A minibinder against a Mycoplasmatota deoxyguanosine kinase

The binder covered a largely helical surface of deoxyguanosine kinase from Mycoplasmatota, where aromatic and aliphatic side chains lay between charged edges.

The target sequence was: MLIGISGMIGSGKSVLSEKLIKHYKKNALLLNEFEEEDEVFNTMLKWLYDRKPNFDITFQTYAIEHHLGMVEQIKNDFKNKAMNPAKDIIFLDRFIAEHYVFATVNLSHSSQKIKDAYEALFAKMVTKEDIPEFAIFLDVSPTEFKKRLFARGRKVEIDSFDQNKDYFDHLLRIYKDTFEKVANRYQIKFEIIDTNDLTEQQVFEKAVELIEKHKKEK

The starting binder, 68 residues long, was: RRRRSPAELLAQVEVVAQYAADDDDDDDDDKRELLYVIALLRAAAARRDGSGSIKLSELDDGGIIIEV

Modelled complex:
């Protein structure tokens, strides 16, 4: 089964993903956003940061196409390992909902024609096979996000926030509502964990409880 | 298990081409941006069937090139 893990940077998504894979061991695979060895993606990301003109929809198109290719590959790995589709899990650390969120922000200043083109592309590219049956959304307030970043962030992460402040402020403002919109559009069941007053271990324990509840109700 | 097919990527080209052909106004920037998407999707299709790659380069003036 495909299970999505969603949430803003600094929501604890990577720590949760690590704890989940350690908990389920041979009964789970993880599609991790940090496994980006694609030189094409890295060049396009550089062009996005360099603010190359007329490029935003092209970046978003490649980003989602690359993601869907990785989903196909990890599903093949699951099959090749003879994993049990009824019991075993593929965790998606981000999925199509995040790509829609990122595109909403990156295309916010684009013409309506460009926005409509991306909407049509997204609808054409995404199929039932690419969507999780269940997702966990890690909610974090803007205040707690900034507190976590400046208390524990690397200099590179803090510098990235400072250089891209308008981008991150826009994400913080729309992420949850846009995620819920996309999840509802594709009939993806989801649960929200408010992480603001929880430890990483408490978030993990809630996530396992929600996953096991989903498995029983199937 | 089947891969996401080159034909599906080329069908996506047709979706984008409709927006690129719509010249209701004189917005060359939108058309250029959509042509980059078309070039990307064609190169991605060629990569998937093994007939090509996605080649990225920059012009001296900072312009970008996406090609098979």
């Amino acid at each position: 089964m495909l299970i999505g893990i969603s949430g803003m940077i600094g929501s604890g998504k990577s720590v949760l993903s690590e704890k989940l894979i350690k908990h389920y061991k041979k009964n789970a695979l993880l599609l991790n956003e940090f496994e980006e060895e694609d030189e094409v993606f890295n060049t396009m990301l550089k062009w996005l940061y360099d603010r190359k003109p007329n490029f935003d929809i092209t970046f978003q198109t490649y980003a989602i196409e690359h993601h869907l290719g990785m989903v196909e590959q990890i599903k093949n790995d699951f099959k090749n390992k003879a994993m049990n589709p009824a019991k075993d899990i593929i965790f998606l650390d981000r999925f199509i909902a995040e790509h829609y969120v990122f595109a909403t922000v990156n295309l916010s200043h684009s013409s309506q024609k460009i926005k409509d083109a991306y909407e049509a592309l997204f609808a054409k590219m995404v199929t039932k096979e690419d969507i999780p049956e269940f997702a966990i959304f890690l909610d974090v307030s803007p205040t707690e996000f900034k507190k976590r970043l400046f208390a524990r962030g690397r200099k590179v992460e803090i510098d990235s926030f400072d250089q891209n402040k308008d981008y991150f402020d826009h994400l913080l403002r729309i992420y949850k509502d846009t995620f819920e919109k996309v999840a509802n559009r594709y009939q993806i069941k989801f649960e929200i964990i408010d992480t603001n007053d929880l430890t990483e271990q408490q978030v993990f324990e809630k996530a396992v409880e929600l996953i096991e509840k989903h498995k029983k109700e199937k | 298990r089947r891969r996401r097919s080159p034909a599906e990527l080329l069908a996506q080209v047709e979706v984008v081409a409709q927006y690129a052909a719509d010249d209701d106004d004189d917005d060359d920037d939108d058309k250029r941006e959509l042509l980059y998407v078309i070039a990307l999707l064609r190169a991605a299709a060629a990569r998937r069937d093994g007939s090509g790659s996605i080649k990225l380069s920059e012009l001296d003036d900072g312009g970008i090139i996406i090609e098979v």

The binder's first helix lay against target A120, L121 and M125, its second crossed target T58, T61 and Y62, and two strands covered the region around target W47. All structures and binding changes here were computed from predicted interfaces, not measured. Each mutant was made from the best design at that point, called the parent.

As a variant of the starting parent, the L40Y, L41D, I66V mutant was predicted to be a much weaker binder. It could not be placed reliably on the target, so its contacts were unknown. Binder L40 had rested against target M44, T58, T61 and Y62, and binder L41 against target T61. A bulky ring and a carboxylate may have suited this sheltered surface poorly.

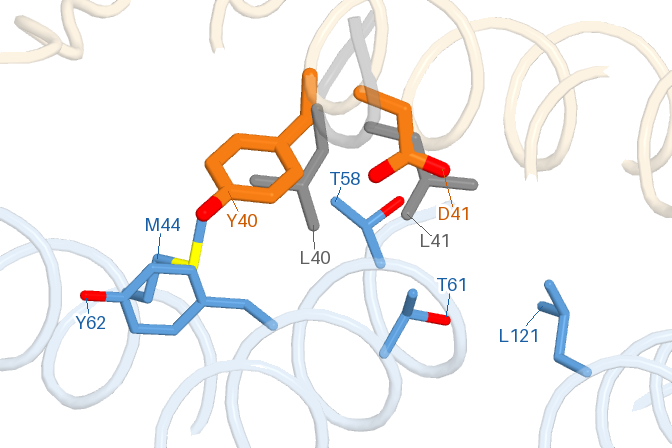
Binder edits L40Y and L41D near target M44, T58, T61 and Y62, with old side chains gray, new ones orange and target residues blue. Throughout, dashed lines are the polar contacts of just the one model drawn; the text counts only contacts that most of the models share.

Modelling of L34I, I54Y and E58K gave greatly impaired binding. The first two positions kept their partners. Binder E58 had hydrogen-bonded to target W47 and formed a salt bridge with target K52; lysine gave up both bonds and paired with target D50. That exchange may have been unfavorable, though binder L40 also lost some packing.

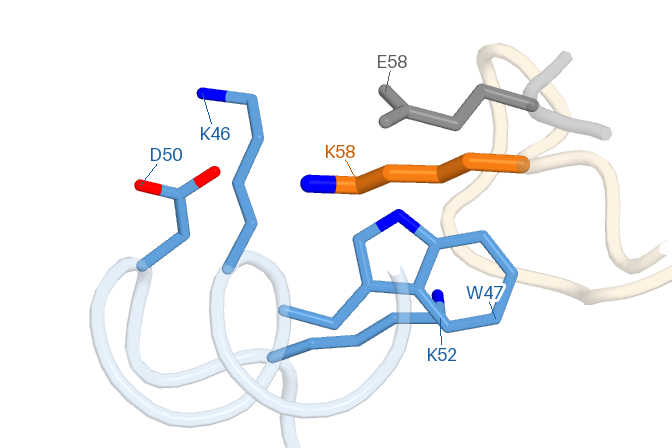
Binder edit E58K beside target K46, W47, D50 and K52.

For the D23K, Y36S, I66T mutant, the interface was expected to bind about as well as before. Serine gave up the packing of binder Y36 against target N54 and T58, while the other two positions had only grazed the target. The ring therefore seemed dispensable, but the parent was retained.

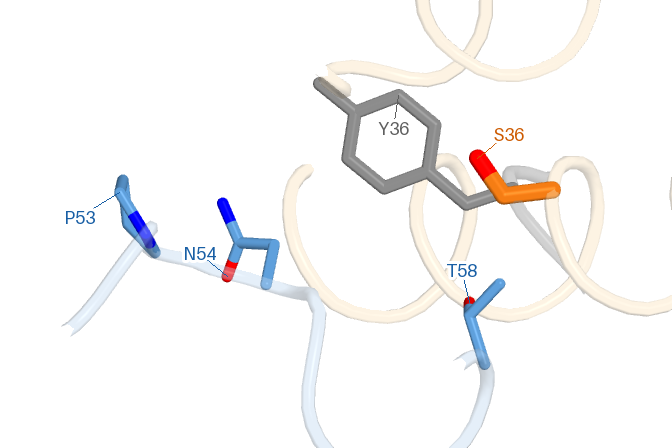
Binder edit Y36S near target P53, N54 and T58.

The D30I, E33L, R48M mutant was a far weaker binder in the prediction. Each edit removed a polar interaction: binder D30 had hydrogen-bonded to target S111, binder E33 to the backbone of target D56 and I57, and binder R48 had paired with target E65. Of the hydrophobic replacements, only I30 packed steadily, against target K113 and I114, which was probably too little compensation.

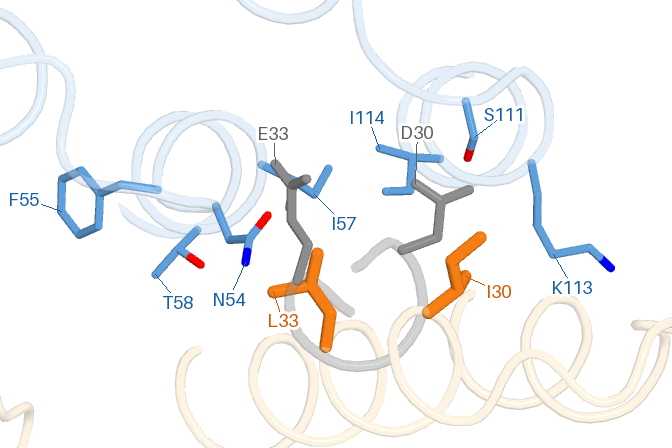
Binder edits E33L and D30I among target N54, I57, S111 and I114.

With R2K, E33V, V37N and L56Y, computed binding was severely impaired. No dependable arrangement of the complex emerged. In the parent, binder V37 had met target I57, T58 and T61, and binder L56 had nestled among target V40, T43, M44 and W47. Adding polar groups at both sites might have disrupted the fit, although no single edit could be blamed.

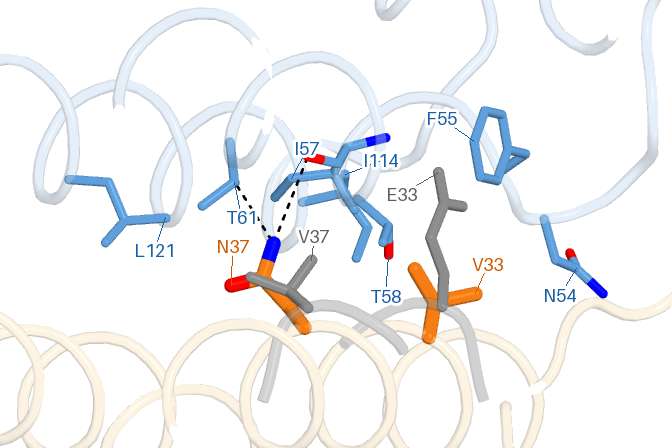
Binder edits E33V and V37N near target N54, I57, T58 and T61.

For the R3V, R4Y, Y19H, E58F mutant, the modelled interface bound much worse. The two binder arginines had held target E72, and R4 had also formed a salt bridge with target D130. Their replacements lay elsewhere, valine against target T127 and tyrosine against target E65 and M125. Binder H19 lost the packing on target D116, A117 and A120, while binder F58 touched target W47 and K52 without glutamate's polar bonds.

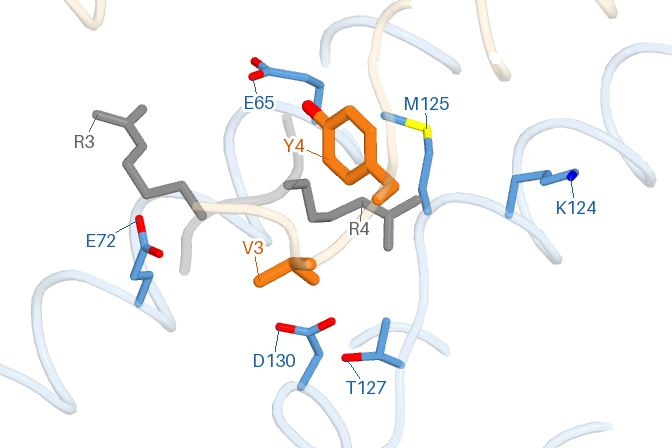
Binder edits R4Y and R3V near target E65, E72, M125 and D130, with the old binder superimposed on the new pose.

Compared with the parent, the Q12F, D22Y, Y36R, L56F mutant was a weaker predicted binder. Binder F12 added contact with target K124, binder F56 exchanged target T43 for F55, and binder R36 replaced ring packing with a hydrogen bond to the backbone of target N54. These changes offered no clear explanation, but the withdrawal of binder L40 from target M44 and T58 may have contributed.

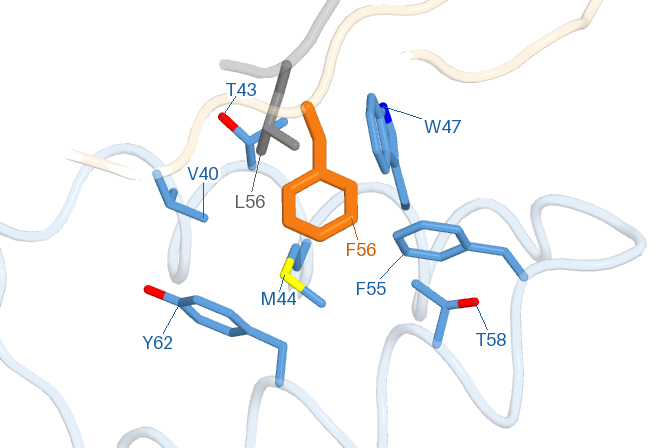
Binder edit L56F among target V40, T43, M44, W47 and F55.

The calculation for R1K, L56E, I64E and I65V showed sharply impaired binding. The binder's position became uncertain. Its L56 and I64 had together covered a hydrophobic patch that included target V40, M44, W47 and F55. Burying glutamates there would mean stripping water from charged groups, a plausible reason for the loss.

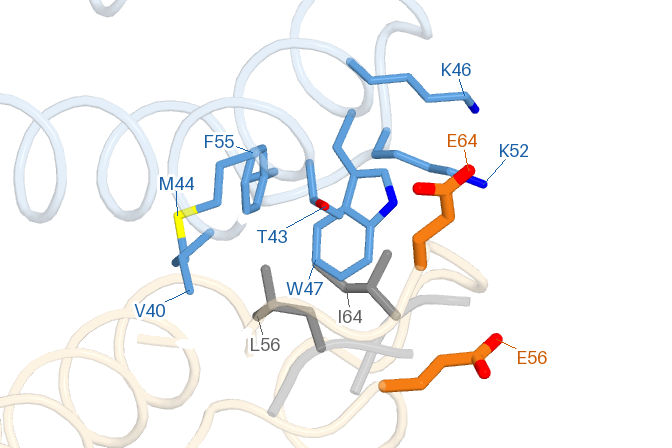
Binder edits L56E and I64E near target V40, M44, W47 and F55, with the mutant superimposed on the parent's pose.

For the Y19S, L41V, R48N, L56F mutant, the interface was predicted to bind much like the parent's. The first three positions lost steady contact with the target, suggesting that their original side chains were not essential. Binder F56 still covered target V40, M44 and W47, so a hydrophobic ring appeared tolerable in this combination. The edits were not carried forward.

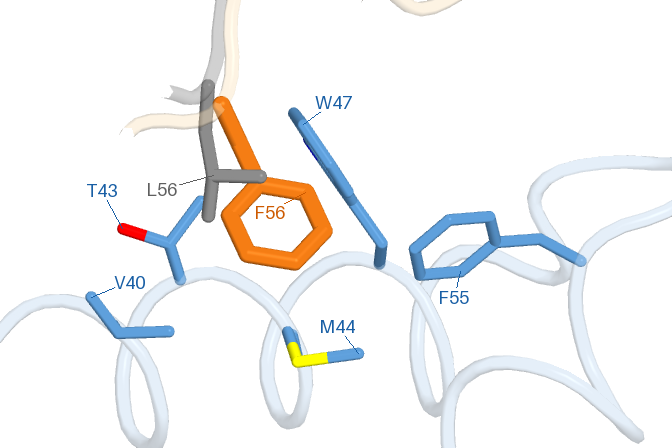
Binder edit L56F beside target V40, M44 and W47.

The Y19N, E33H, E58F mutant was computed to be a weaker binder. Binder N19 lost contact with the target, binder H33 lacked the hydrogen bonds to the backbone of target D56 and I57, and binder F58 could not form a salt bridge with target K52. The whole binder also shifted, making these losses hard to separate.

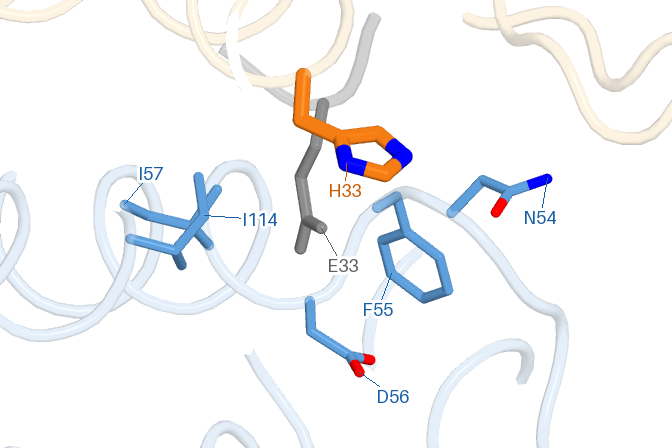
Binder edit E33H near target N54, D56, I57 and I114.

Modelling of E8K, Q12L, E33A and L41F gave improved binding, and this mutant became the parent. Binder L12 lay against target L121, K124 and M125, while binder F41 kept target T61 and also reached M125. Better hydrophobic coverage around that methionine was a likely benefit, though no edit was isolated. Binder K8 made no steady contact. Binder A33 touched only target N54, so the glutamate's hydrogen bonds could evidently be spared here.

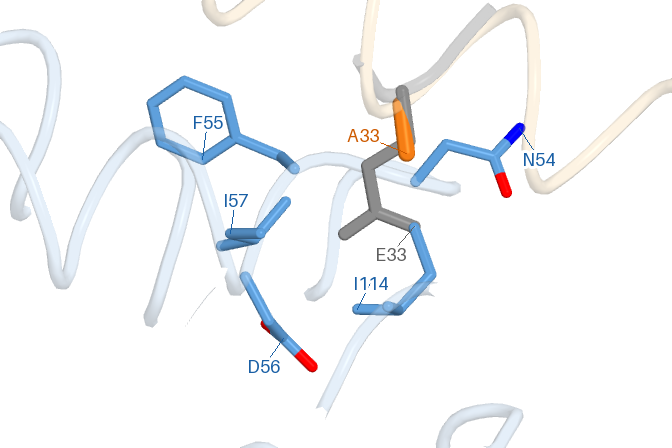
Binder edit E33A beside target N54, D56, I57 and I114.

For the D29Y, Y36H, F41V mutant, the modelled interface bound about as well as the new parent's. Binder Y29 added packing against target P53 and backbone hydrogen bonds with target N54, whereas binder H36 and V41 only brushed the surface. Either gains offset losses or the ring at binder position 41 mattered little. The parent was kept.

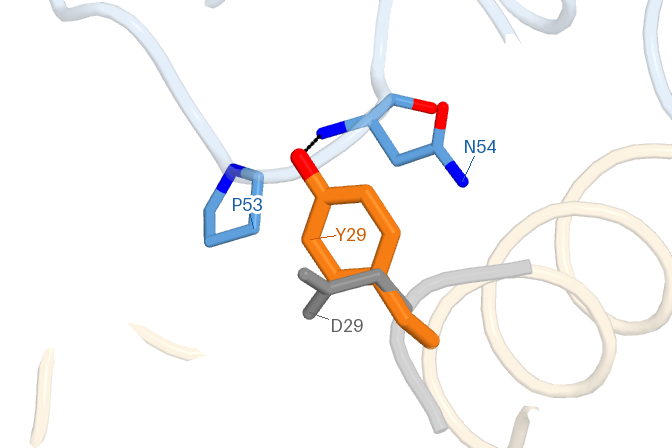
Binder edit D29Y beside target P53 and N54.

As a variant of that parent, the L9A, L12V, E58I mutant was expected to be a much weaker binder. Binder A9 no longer reached target E65, and binder V12 lost target L121 and M125. Binder I58 still touched target W47 but forfeited the hydrogen bond to it and the salt bridges with target K46 and K52. Both reduced packing and lost charge pairing probably counted.

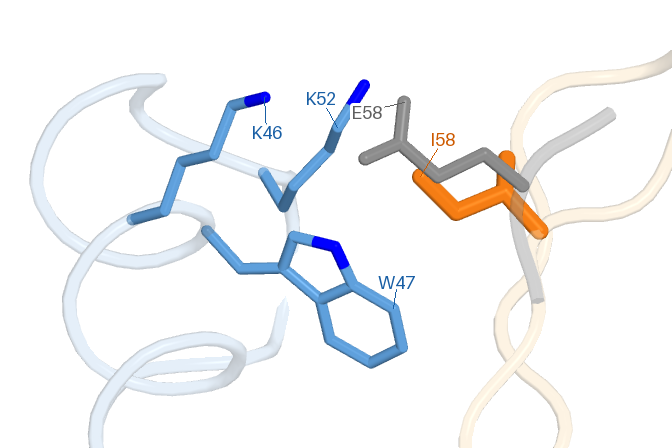
Binder edit E58I near target K46, W47 and K52.

With Q1 replacing R1 (R1Q), together with R4L and D24R, computed binding improved, and all three edits passed into the parent. Binder L4 gave up a salt bridge with target E65 and instead packed against target E65, L68 and M125, suggesting that an aliphatic side chain suited this spot. Binder F41 also gained contact with target L121. Binder Q1 and R24 made little or no contact, so R4L was the likeliest contributor, although it was not tested alone.

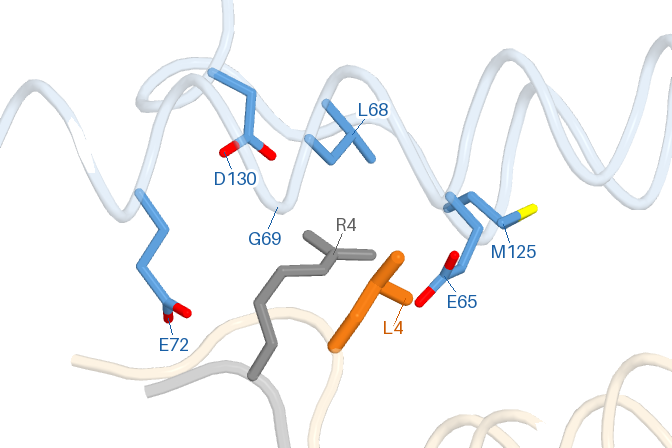
Binder edit R4L among target E65, L68, E72 and M125.

For the A20Y, A33G, E58R, I66M mutant, the predicted interface bound worse. Binder R58 placed a positive charge near target K52, where glutamate had supplied a salt bridge, and glycine may have loosened the second helix. New contact between binder M66 and target M44 apparently did not compensate.

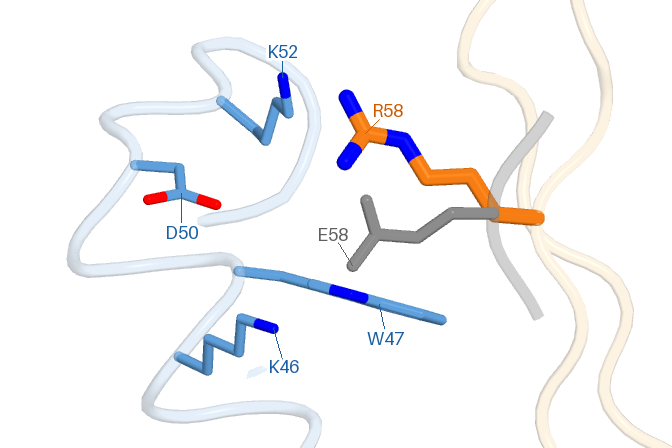
Binder edit E58R beside target K46, W47, D50 and K52.

The Q1S, L40I, L56P, G62A mutant was a far weaker binder in the model. Binder I40 gained target M44 but lost T58 and T61, and binder A62 lost the backbone hydrogen bond to target K52. Binder P56 no longer covered target T43, M44 or W47. Proline lacks a backbone amide hydrogen and may also have distorted the strand.

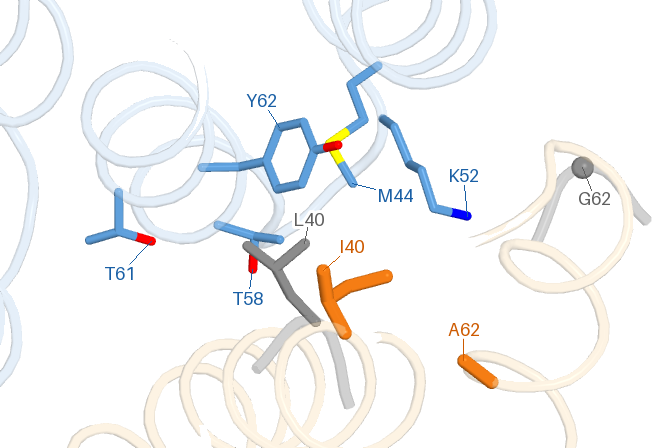
Binder edits L40I and G62A near target M44, K52, T58, T61 and Y62.

The prediction for R2F, R32Q and V37T was impaired binding. Binder F2 traded a salt bridge with target E72 for packing against target Y62 and E65. Binder Q32 gained a hydrogen bond to target N54. Binder T37 gained one to target T58 but lost valine's packing on target I57 and T58, which may have been worth more.

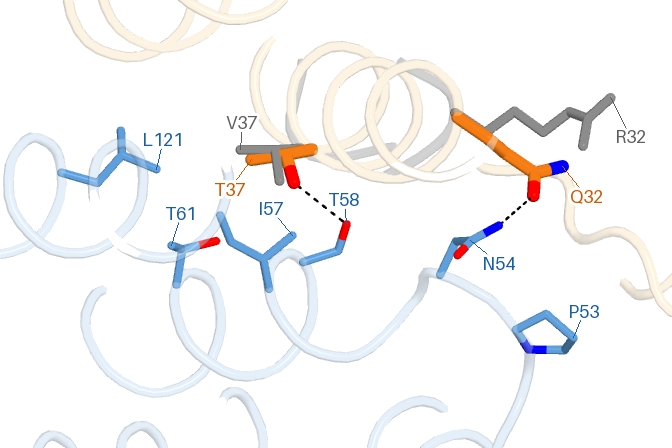
Binder edits V37T and R32Q near target N54, I57 and T58.

For the K8V, V15L, A33L, I64V mutant, the computed interface bound much worse. Binder V8 lost lysine's hydrogen bond to the backbone of target K124, and the shorter binder V64 no longer reached target F55. Binder L33 found no new partner. Binder L15 gained target A120 and L121, but neighbouring binder L12 lost that leucine, so the added bulk may only have rearranged the packing.

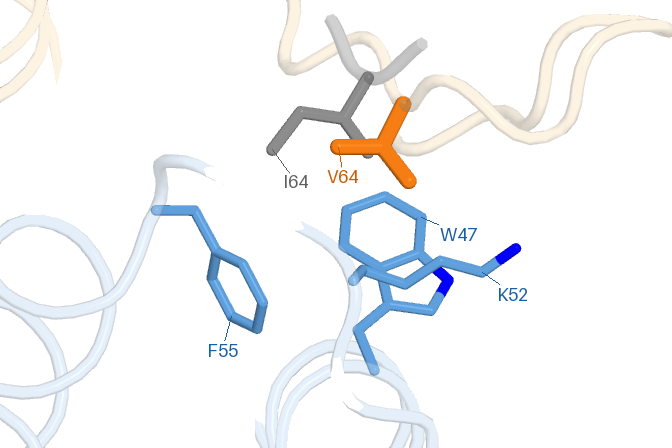
Binder edit I64V beside target W47, K52 and F55.

The best design overall carried R1Q, R4L, E8K, Q12L, D24R, E33A and L41F. It was predicted to bind better than the starting design, with a confidently modelled interface.

Its sequence was: QRRLSPAKLLALVEVVAQYAADDRDDDDDDKRALLYVIALFRAAAARRDGSGSIKLSELDDGGIIIEV

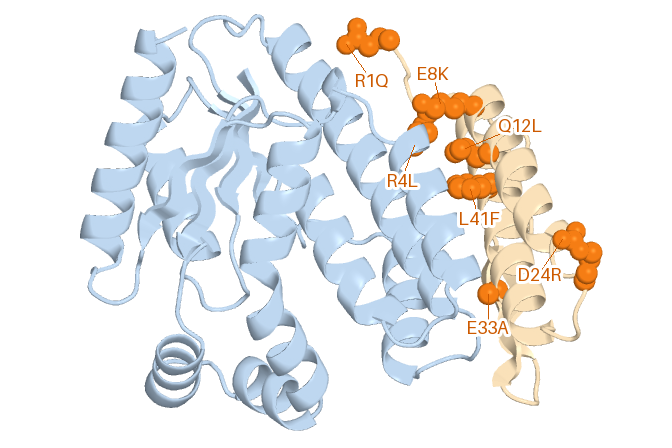
The final complex, with the target pale blue, the binder pale orange and side chains that differ from the start as orange spheres.

Taken together, the predictions favored a hydrophobic interface with matched charges at its edges, although edits always came in groups and each preference remained an inference. Leucines at binder positions 4 and 12 suited the surface around target L68, L121 and M125. Binder F41 joined them, with valine also tolerated. Binder V37 and L40 covered the target helix from I57 to Y62, and binder L56 and I64 covered the patch around target W47. Beside that patch, glutamate was favored at binder position 58, where it paired with target K46 and K52; every mutant that replaced it fared worse. Alanine sufficed at binder position 33, and binder Y19, Y36 and R48 could be replaced in some combinations.

The predictions argued against charged or polar side chains at the hydrophobic positions, against shortening binder L12 or I64, against reshaping binder L40, and against proline in the first strand.